A nanobody against a bacterial DUF433 domain-containing protein

The surface that the nanobody covered on its target, a bacterial DUF433 domain-containing protein, was formed by two helical stretches and their neighbouring loops. It mixed acidic side chains with aromatic and aliphatic ones, along with a few positive charges.

The target sequence was: MTAYSNIIKINPNKRFGKPCIRETRITVYDVLKYLASGMQIEQIIDDFPELTKEDISACLAFAADREHKLQYA

The starting nanobody sequence was: QVQLQESGGGLEQAGDSLRLSCAASGLTHRRGGMGWFRQAPGKEREFVAYINDILDEIYYTNSVKGRFTISRDNAKNTVYLQMNSLKPEDTAVYYCARIYPFRDVTDPANVKYWGQGTQVTVSS

This is the structural model for those sequences.
């Protein structure tokens, strides 16, 4: 489950160490909030033109991996 | 085609209140980053207020905090600016804006779509 590791970066000096997409300040949480609000991928990219469909998929993969790990904690 | 149409501008006395409305059409979605800028005669457009209801974010420029309130009615696809305790220095053309999130929202360069503007004049 490392499909996101080249895309999702954690930098303690950026956004308080929240997982961000590539070199942007956009967090996985921000993308998940847009998805949960009912936005389609194309609508998200309209608001965040820095992002690609692959980036959004990486946010979902990151969240899925985190959920999987929580099941065994 | 995206259209942002402001309404509610006018002439007011200092201390009075005024509510601006911004009706939006043609956007790919009706939520996300919206705001207000203003331009006084001989000055550059300056940021007033920002709302992103997906991310639960509201920001104001310091000179209007406590006096102005930005809000949104998504059913009507309308953004409001409630302007209380008006001062002569609030005199300007007020522009509704669709703003890219996570950029400097106070920078006009990060505005995707501008409205036509509505004049607000506050006399002492």
């Amino acid at each position: 489950m490392t499909a996101y590791s080249n895309i999702i970066k954690i930098n303690p000096n950026k956004r308080f160490g929240k997982p961000c997409i590539r070199e942007t300040r956009i967090t996985v949480y921000d993308v998940l909030k847009y998805l949960a609000s009912g936005m389609q991928i194309e609508q998200i990219i309209d608001d965040f033109p820095e992002l690609t469909k692959e980036d959004i998929s990486a946010c979902l993969a990151f969240a899925a991996d985190r959920e999987h790990k929580l099941q065994y904690a | 085609q995206v259209q942002l149409q402001e309404s509610g501008g006018g002439l007011e006395q200092a201390g009075d209140s005024l509510r601006l409305s911004c009706a939006a059409s043609g956007l790919t979605h009706r939520r996300g980053g919206m705001g207000w800028f203003r331009q006084a005669p001989g000055k550059e457009r300056e940021f007033v207020a920002y709302i992103n209801d997906i991310l639960d974010e509201i920001y104001y420029t310091n000179s209007v905090k406590g006096r102005f309130t930005i809000s949104r009615d998504n059913a009507k696809n309308t953004v409001y600016l409630q302007m209380n305790s008006l001062k002569p220095e609030d005199t300007a053309v007020y522009y509704c804006a669709r703003i890219y999130p996570f950029r400097d929202v106070t920078d006009p360069a990060n505005v995707k779509y501008w409205g036509q503007g509505t004049q607000v004049t506050v006399s002492s």

Residues are numbered sequentially along each chain, not by an antibody scheme. All structures and outcomes described here were computed from models of the interface rather than measured.

In the starting binder, CDR1 residues T28 and H29 lay across target M39, Q43, D46 and D47. CDR2 gathered N52, I54, L55 and D56 around target K33 and Y34. From CDR3, Y100, P101 and F102 covered a patch including target I26, F48 and P49, while R98, R103 and K112 formed salt bridges to target D47, E50 and D46, respectively. Each variant was made from, and compared with, the best design so far, called the baseline.

Carrying G32→F in CDR1 and F102→D in CDR3, the binder was predicted to interact more weakly than the baseline. G32 had only grazed target Y34 and D47, whereas F102 had rested against target I26, D30 and F48. The variant could not be placed reliably. Crowding at position 32 and a carboxylate near target D30 were both plausible causes.

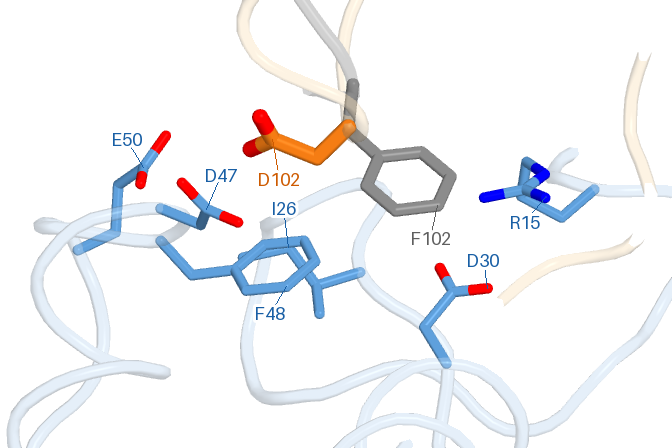
F102→D near target I26, D30 and F48, with the old side chain in gray, the new one in orange and target residues in blue. Only one of the repeated predictions is pictured each time, with dashes for its possible hydrogen bonds; the description keeps to bonds found in a majority of the models.

In comparison to the baseline, the binder carrying L55→K in CDR2 and Y100→F in CDR3 showed a large loss of predicted affinity. L55 had lain against target D30, K33 and Y34, and Y100 against target P49. No dependable pose emerged, so the cost of replacing a nonpolar contact with a charge could not be separated from that of removing the tyrosine hydroxyl.

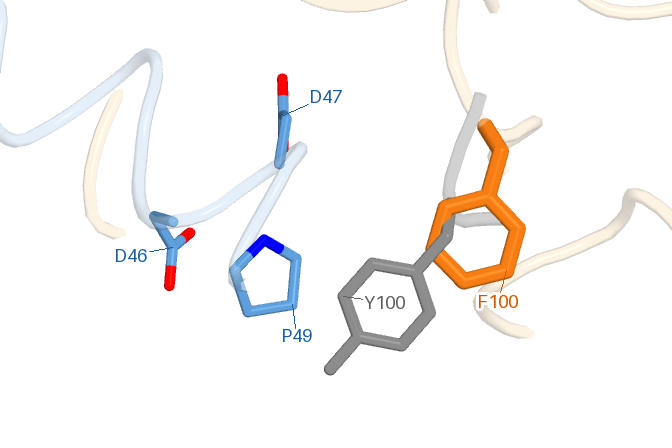
Y100→F with target D46, D47 and P49.

The variant with T28→D in CDR1 and N52→E in CDR2 was expected to associate far less readily than the baseline. T28 had hydrogen-bonded to target Q43 and D46, and N52 to target Y34. The new arrangement was uncertain, but an already acidic surface may have repelled the added carboxylates.

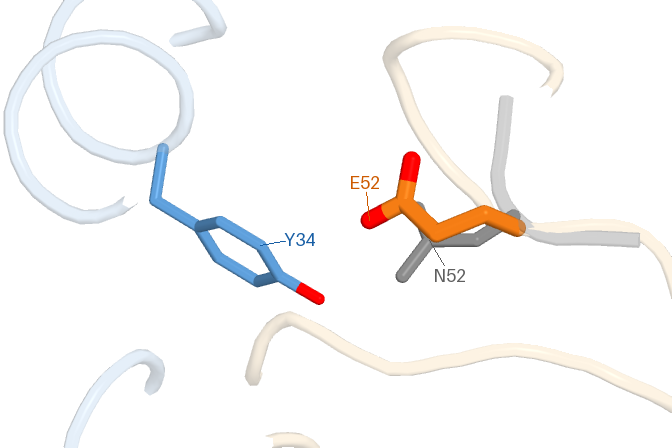
N52→E beside target Y34, with the variant laid onto the earlier design's pose.

Of the baseline and the CDR3 variant K112→I, the better predicted binder was the baseline. The lysine had held target D46 through both a salt bridge and a hydrogen bond to its backbone. Isoleucine could supply neither and found no lasting contact, which probably explained the loss.

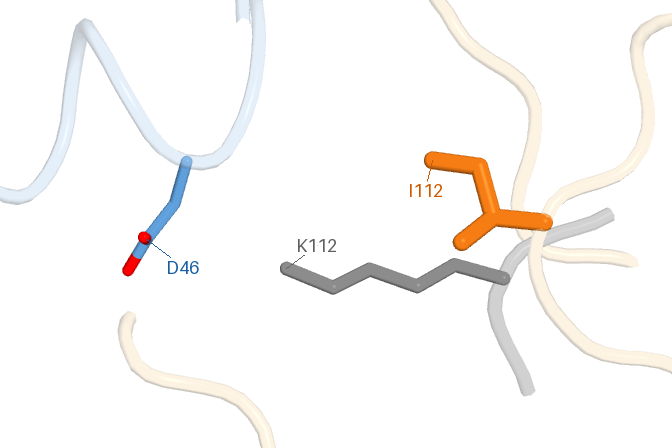
K112→I beside target D46.

With R30→N in CDR1, the binder formed a stronger modelled interaction than the baseline. Neither arginine nor asparagine touched the target consistently, so direct contacts did not explain the gain. An indirect effect on the loop was possible. The change was carried forward.

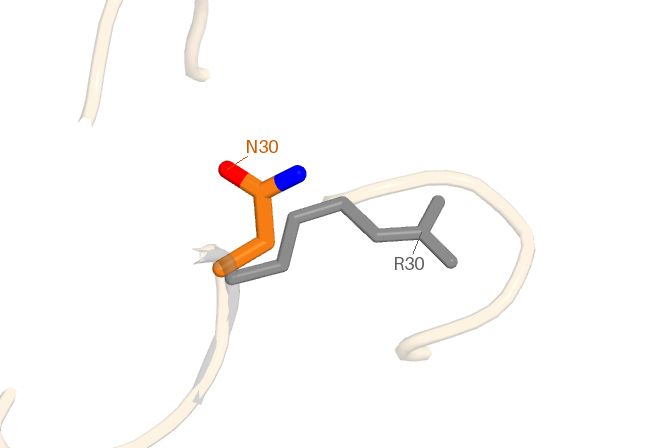
R30→N, with no target residue close enough to be drawn.

Relative to this new baseline, the binder carrying N52→M in CDR2 showed essentially no change in predicted affinity. The hydrogen bond to target Y34 gave way to nonpolar contact with the same residue, apparently an even exchange. The baseline kept its asparagine.

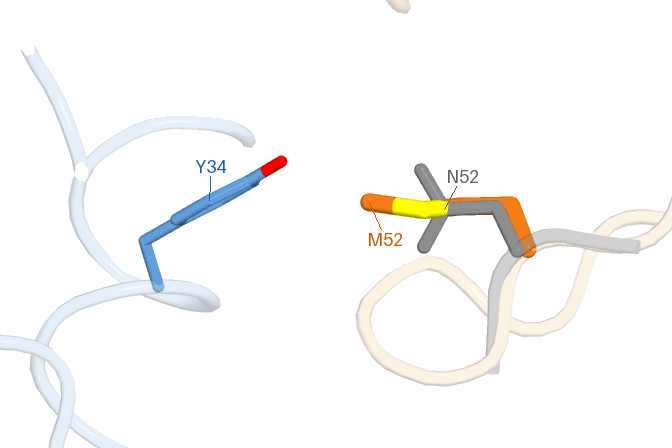
N52→M beside target Y34.

The variant combining Y100→R and K112→G in CDR3 was predicted to associate far less readily than the baseline. Arginine lost the tyrosine's contact with target P49 and merely brushed target D47, while glycine gave up the lysine's bonds to target D46. Both losses may have contributed.

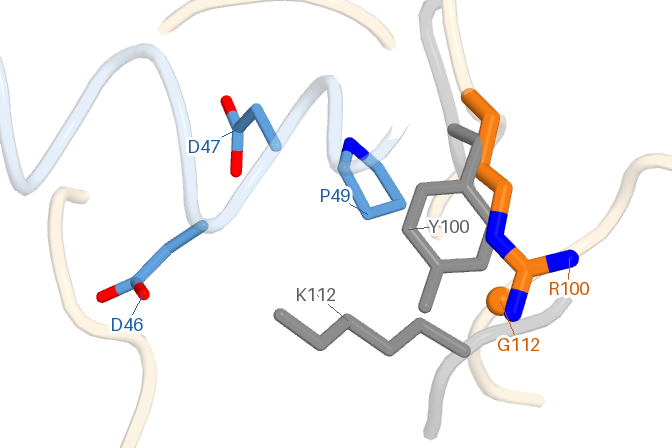
Y100→R and K112→G with target D46, D47 and P49.

Between the baseline and the N52→V variant, the computed advantage lay with the baseline. Valine removed the CDR2 hydrogen bond to target Y34 and made no stable contact in its place. Unlike methionine, this short, branched side chain probably could not reach far enough to compensate.

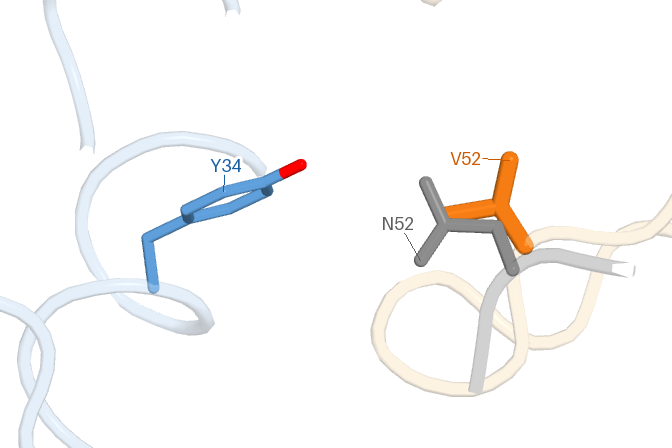
N52→V beside target Y34.

Carrying T28→L in CDR1 and F102→Y in CDR3, the binder formed a stronger predicted interaction than the baseline. Leucine lost the hydrogen bond to target D46 but kept the backbone bond to Q43, and its larger side chain lay along target E42, Q43 and D46. The ring at 102, which in this baseline met target R15, D30 and F48, now met I26, F48, P49 and E50. Broader packing may have helped at either site, and both changes were carried forward.

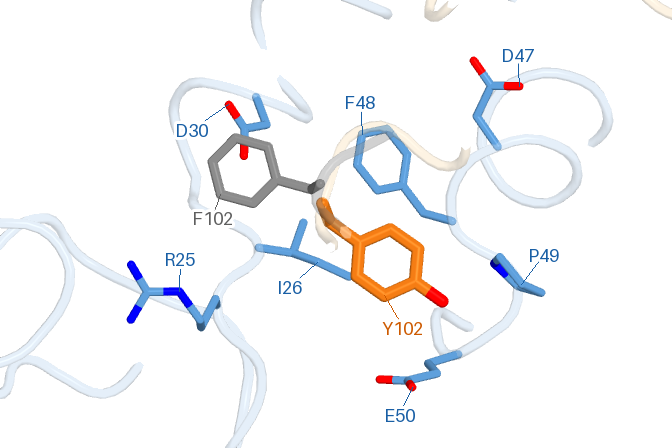
F102→Y among target residues including I26, D30, F48, P49 and E50.

Compared with that baseline, the binder carrying L28→V in CDR1 and I54→T in CDR2 showed a large loss of computed affinity. I54 had nestled among target K33, Y34, S37 and M39, a site that a smaller, polar threonine might fill poorly. Valine also shortened the side chain that had reached target E42. Without a reliable pose, neither explanation could be confirmed.

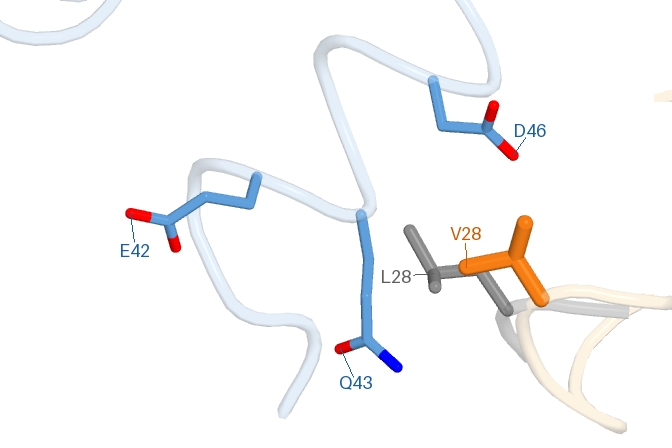
L28→V with target E42, Q43 and D46.

The CDR3 variant Y100→K was expected to associate far less readily than the baseline. Contact with target P49 disappeared, and lysine found no steady partner. Binder Y102 also shifted from target E50 towards R15 and D30. Aromatic rings stack well against proline, and the result suggested that positive charge was no substitute, even on an acidic surface.

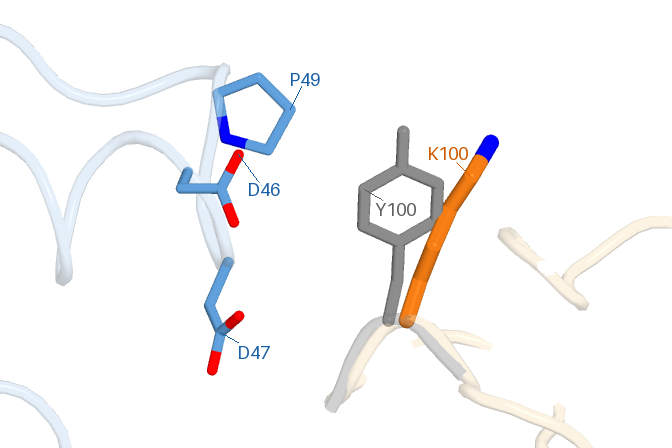
Y100→K with target D46, D47 and P49.

Of the baseline and the variant with L28→I in CDR1 and R98→Y in CDR3, the baseline was by far the better predicted binder. Isoleucine retained target Q43 and D46 but no longer reached E42. Tyrosine replaced the salt bridge to target D47 with a hydrogen bond. Lost charge pairing was a plausible cause, although neither change was tested alone.

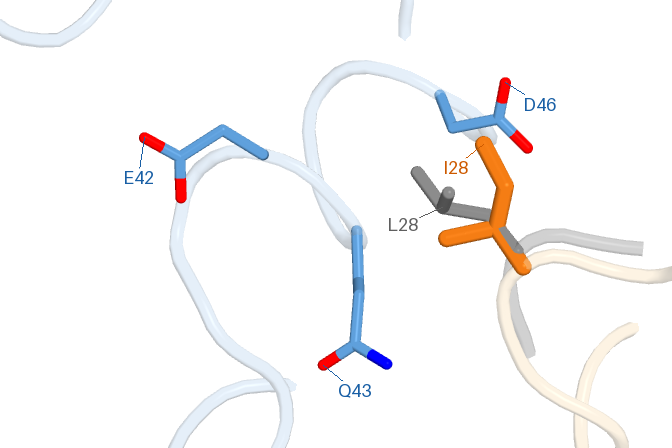
L28→I with target E42, Q43 and D46.

With L28→S and H29→L in CDR1, the binder formed a far weaker modelled interaction than the baseline. Position 28 left target E42, Q43 and D46 and only skimmed M39 and Q40. Position 29 exchanged its contacts with target M39, Q43 and D47, including the hydrogen bond to D47, for contact with G38. Contacts shifted in the other loops too, suggesting that the binder had settled differently.

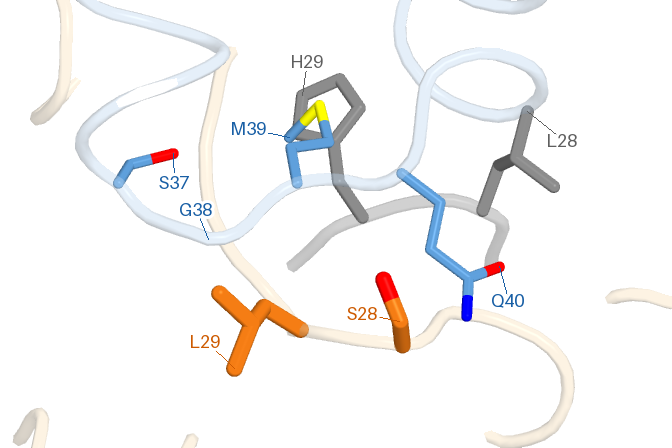
H29→L and L28→S near target S37, G38, M39 and Q40, with the old binder laid onto the new pose.

In comparison to the baseline, the binder carrying R31→P in CDR1 showed a large drop in predicted affinity. The arginine's marginal contact with target S37 and M39 hardly accounted for this, and the variant had no trustworthy pose. Proline restricts the backbone and removes an amide hydrogen, so it may have distorted the loop presenting L28 and H29.

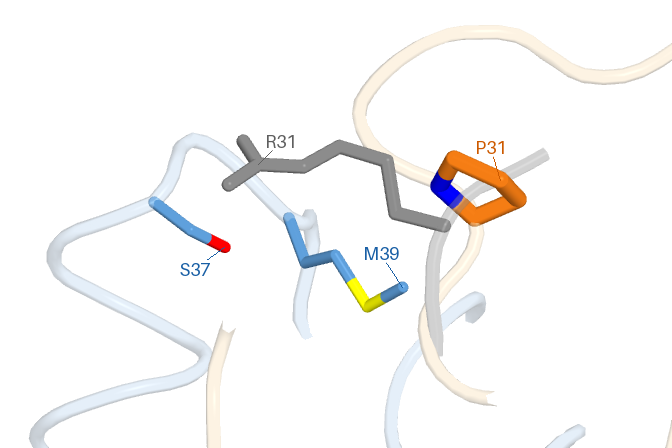
R31→P with target S37 and M39.

The CDR2 variant I54→L was predicted to associate less readily than the baseline. Where isoleucine had touched target K33, Y34, S37 and M39, leucine met only Y34, and binder N52 lost its hydrogen bond to that tyrosine. Because the side chains are isomers, the difference pointed to shape rather than size.

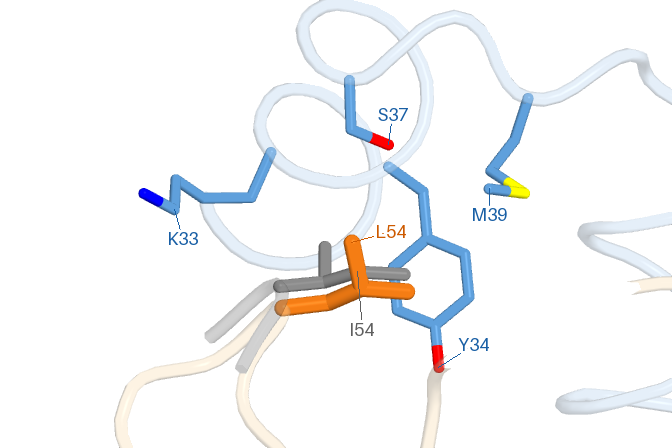
I54→L with target K33, Y34, S37 and M39.

Between the baseline and the I54→M variant, the better modelled binder was the baseline. Methionine reached target K33, Y34 and M39 and gained a backbone hydrogen bond to K33, but missed S37. Binder N52 lost its bond to target Y34, and binder L55 drew away from target K33 and Y34. New contacts from binder R31 and Y102 apparently did not offset this disturbance of CDR2.

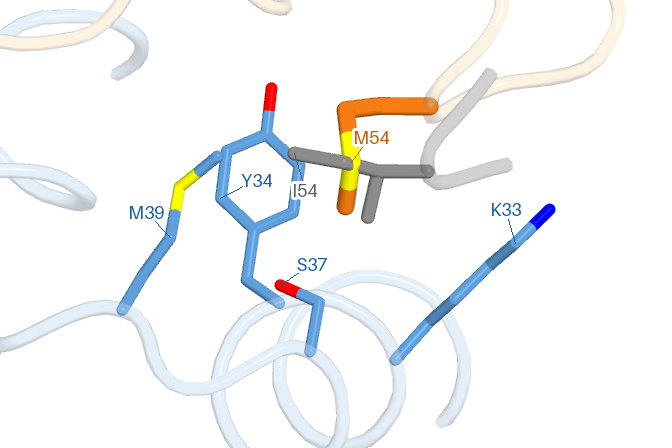
I54→M with target K33, Y34, S37 and M39.

Carrying Y102→A in CDR3, the binder formed a stronger predicted interaction than the baseline. Alanine kept contact with target I26 while giving up F48, P49 and E50, and binder R31 settled against target M39. The local contacts did not explain the gain, although removing the ring may have let the binder seat more comfortably. The change was carried forward.

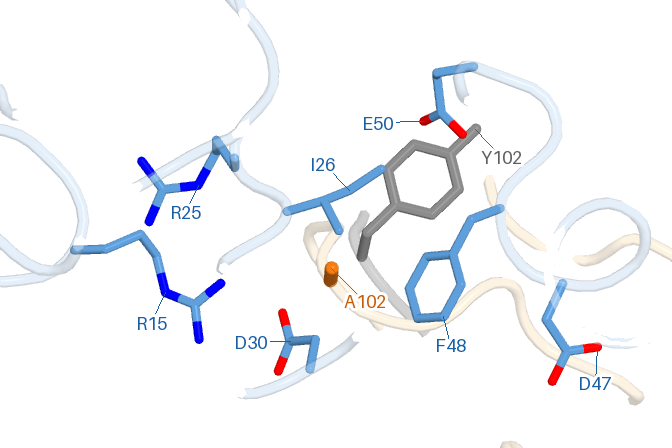
Y102→A among target residues including I26, D30, F48 and E50.

Relative to this baseline, the binder carrying R31→T in CDR1 and P101→Y in CDR3 showed a large loss of computed affinity. Threonine only grazed target M39. Proline had rested on target D47 and F48, and tyrosine added hydrogen bonds to target R15, D30 and the D47 backbone. However, binder R103 lost its salt bridge to target E50, binder H29 and A102 lost packing contacts, and binder E57 approached the like-charged target D30. The new bonds seemed to come at the expense of the wider fit.

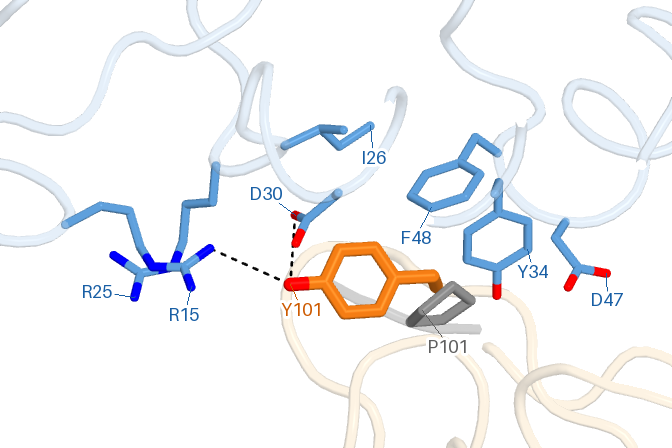
P101→Y among target residues including R15, I26, D30, D47 and F48.

The CDR1 variant H29→N was expected to associate about as readily as the baseline. Asparagine preserved the hydrogen bond to target D47 and the contact with M39. These apparently sufficed, although packing against target Q43 and D47 was lost, binder R31 loosened from target M39, and binder E57 neared target D30. Histidine was retained.

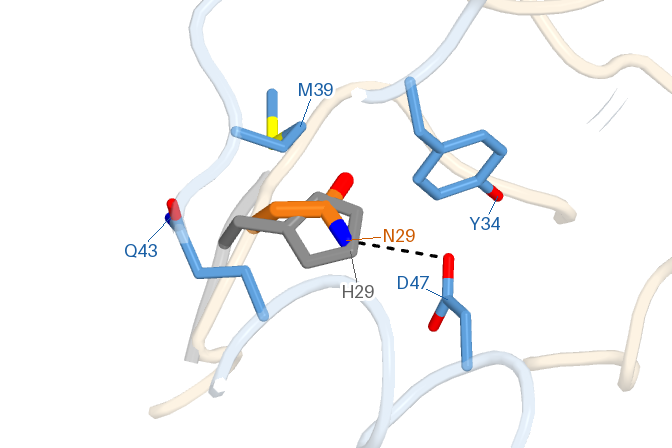
H29→N with target Y34, M39, Q43 and D47.

The best design overall differed from the start by T28→L, R30→N and F102→A, the last reached by way of tyrosine. It was predicted to bind far better than the starting nanobody, and its interface was modelled with confidence.

Its sequence was: QVQLQESGGGLEQAGDSLRLSCAASGLLHNRGGMGWFRQAPGKEREFVAYINDILDEIYYTNSVKGRFTISRDNAKNTVYLQMNSLKPEDTAVYYCARIYPARDVTDPANVKYWGQGTQVTVSS

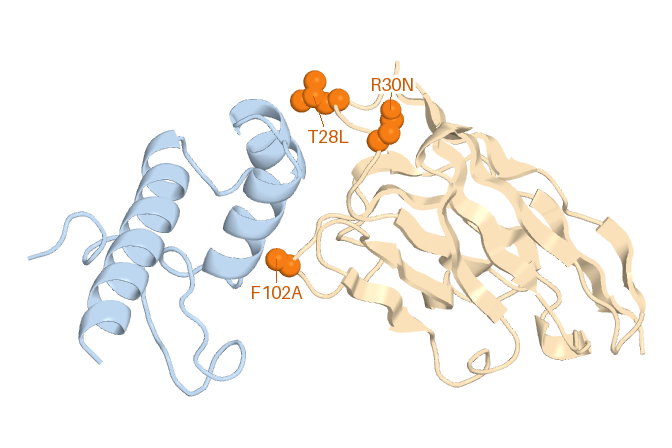
The whole final complex, with the target in pale blue, the binder in pale orange and the side chains that differ from the start as orange spheres.

Taken together, the predictions favoured a binder that paired the target's charges at specific sites and fitted closely between them. Binder R98, R103 and K112 supplied positive partners for target D47, E50 and D46, although only K112 was tested alone, and the untested D56 paired with target K33. Position 100 was best served by tyrosine against target P49, and position 54 by isoleucine beside target Y34 and M39, with L55 alongside. In CDR1, the favoured arrangement had leucine at 28 along the target helix and a hydrogen-bond donor at 29 for target D47. Asparagine was preferred to arginine at 30, small alanine outperformed tyrosine at 102, and position 52 accepted asparagine or methionine more readily than valine.

The predictions disfavoured proline at binder position 31, lysine at 100, loss of the lysine at 112 and even conservative replacements of I54. Less directly, the paired changes argued against adding carboxylates facing this acidic surface, placing a charge at 55 or putting a bulky ring in place of P101.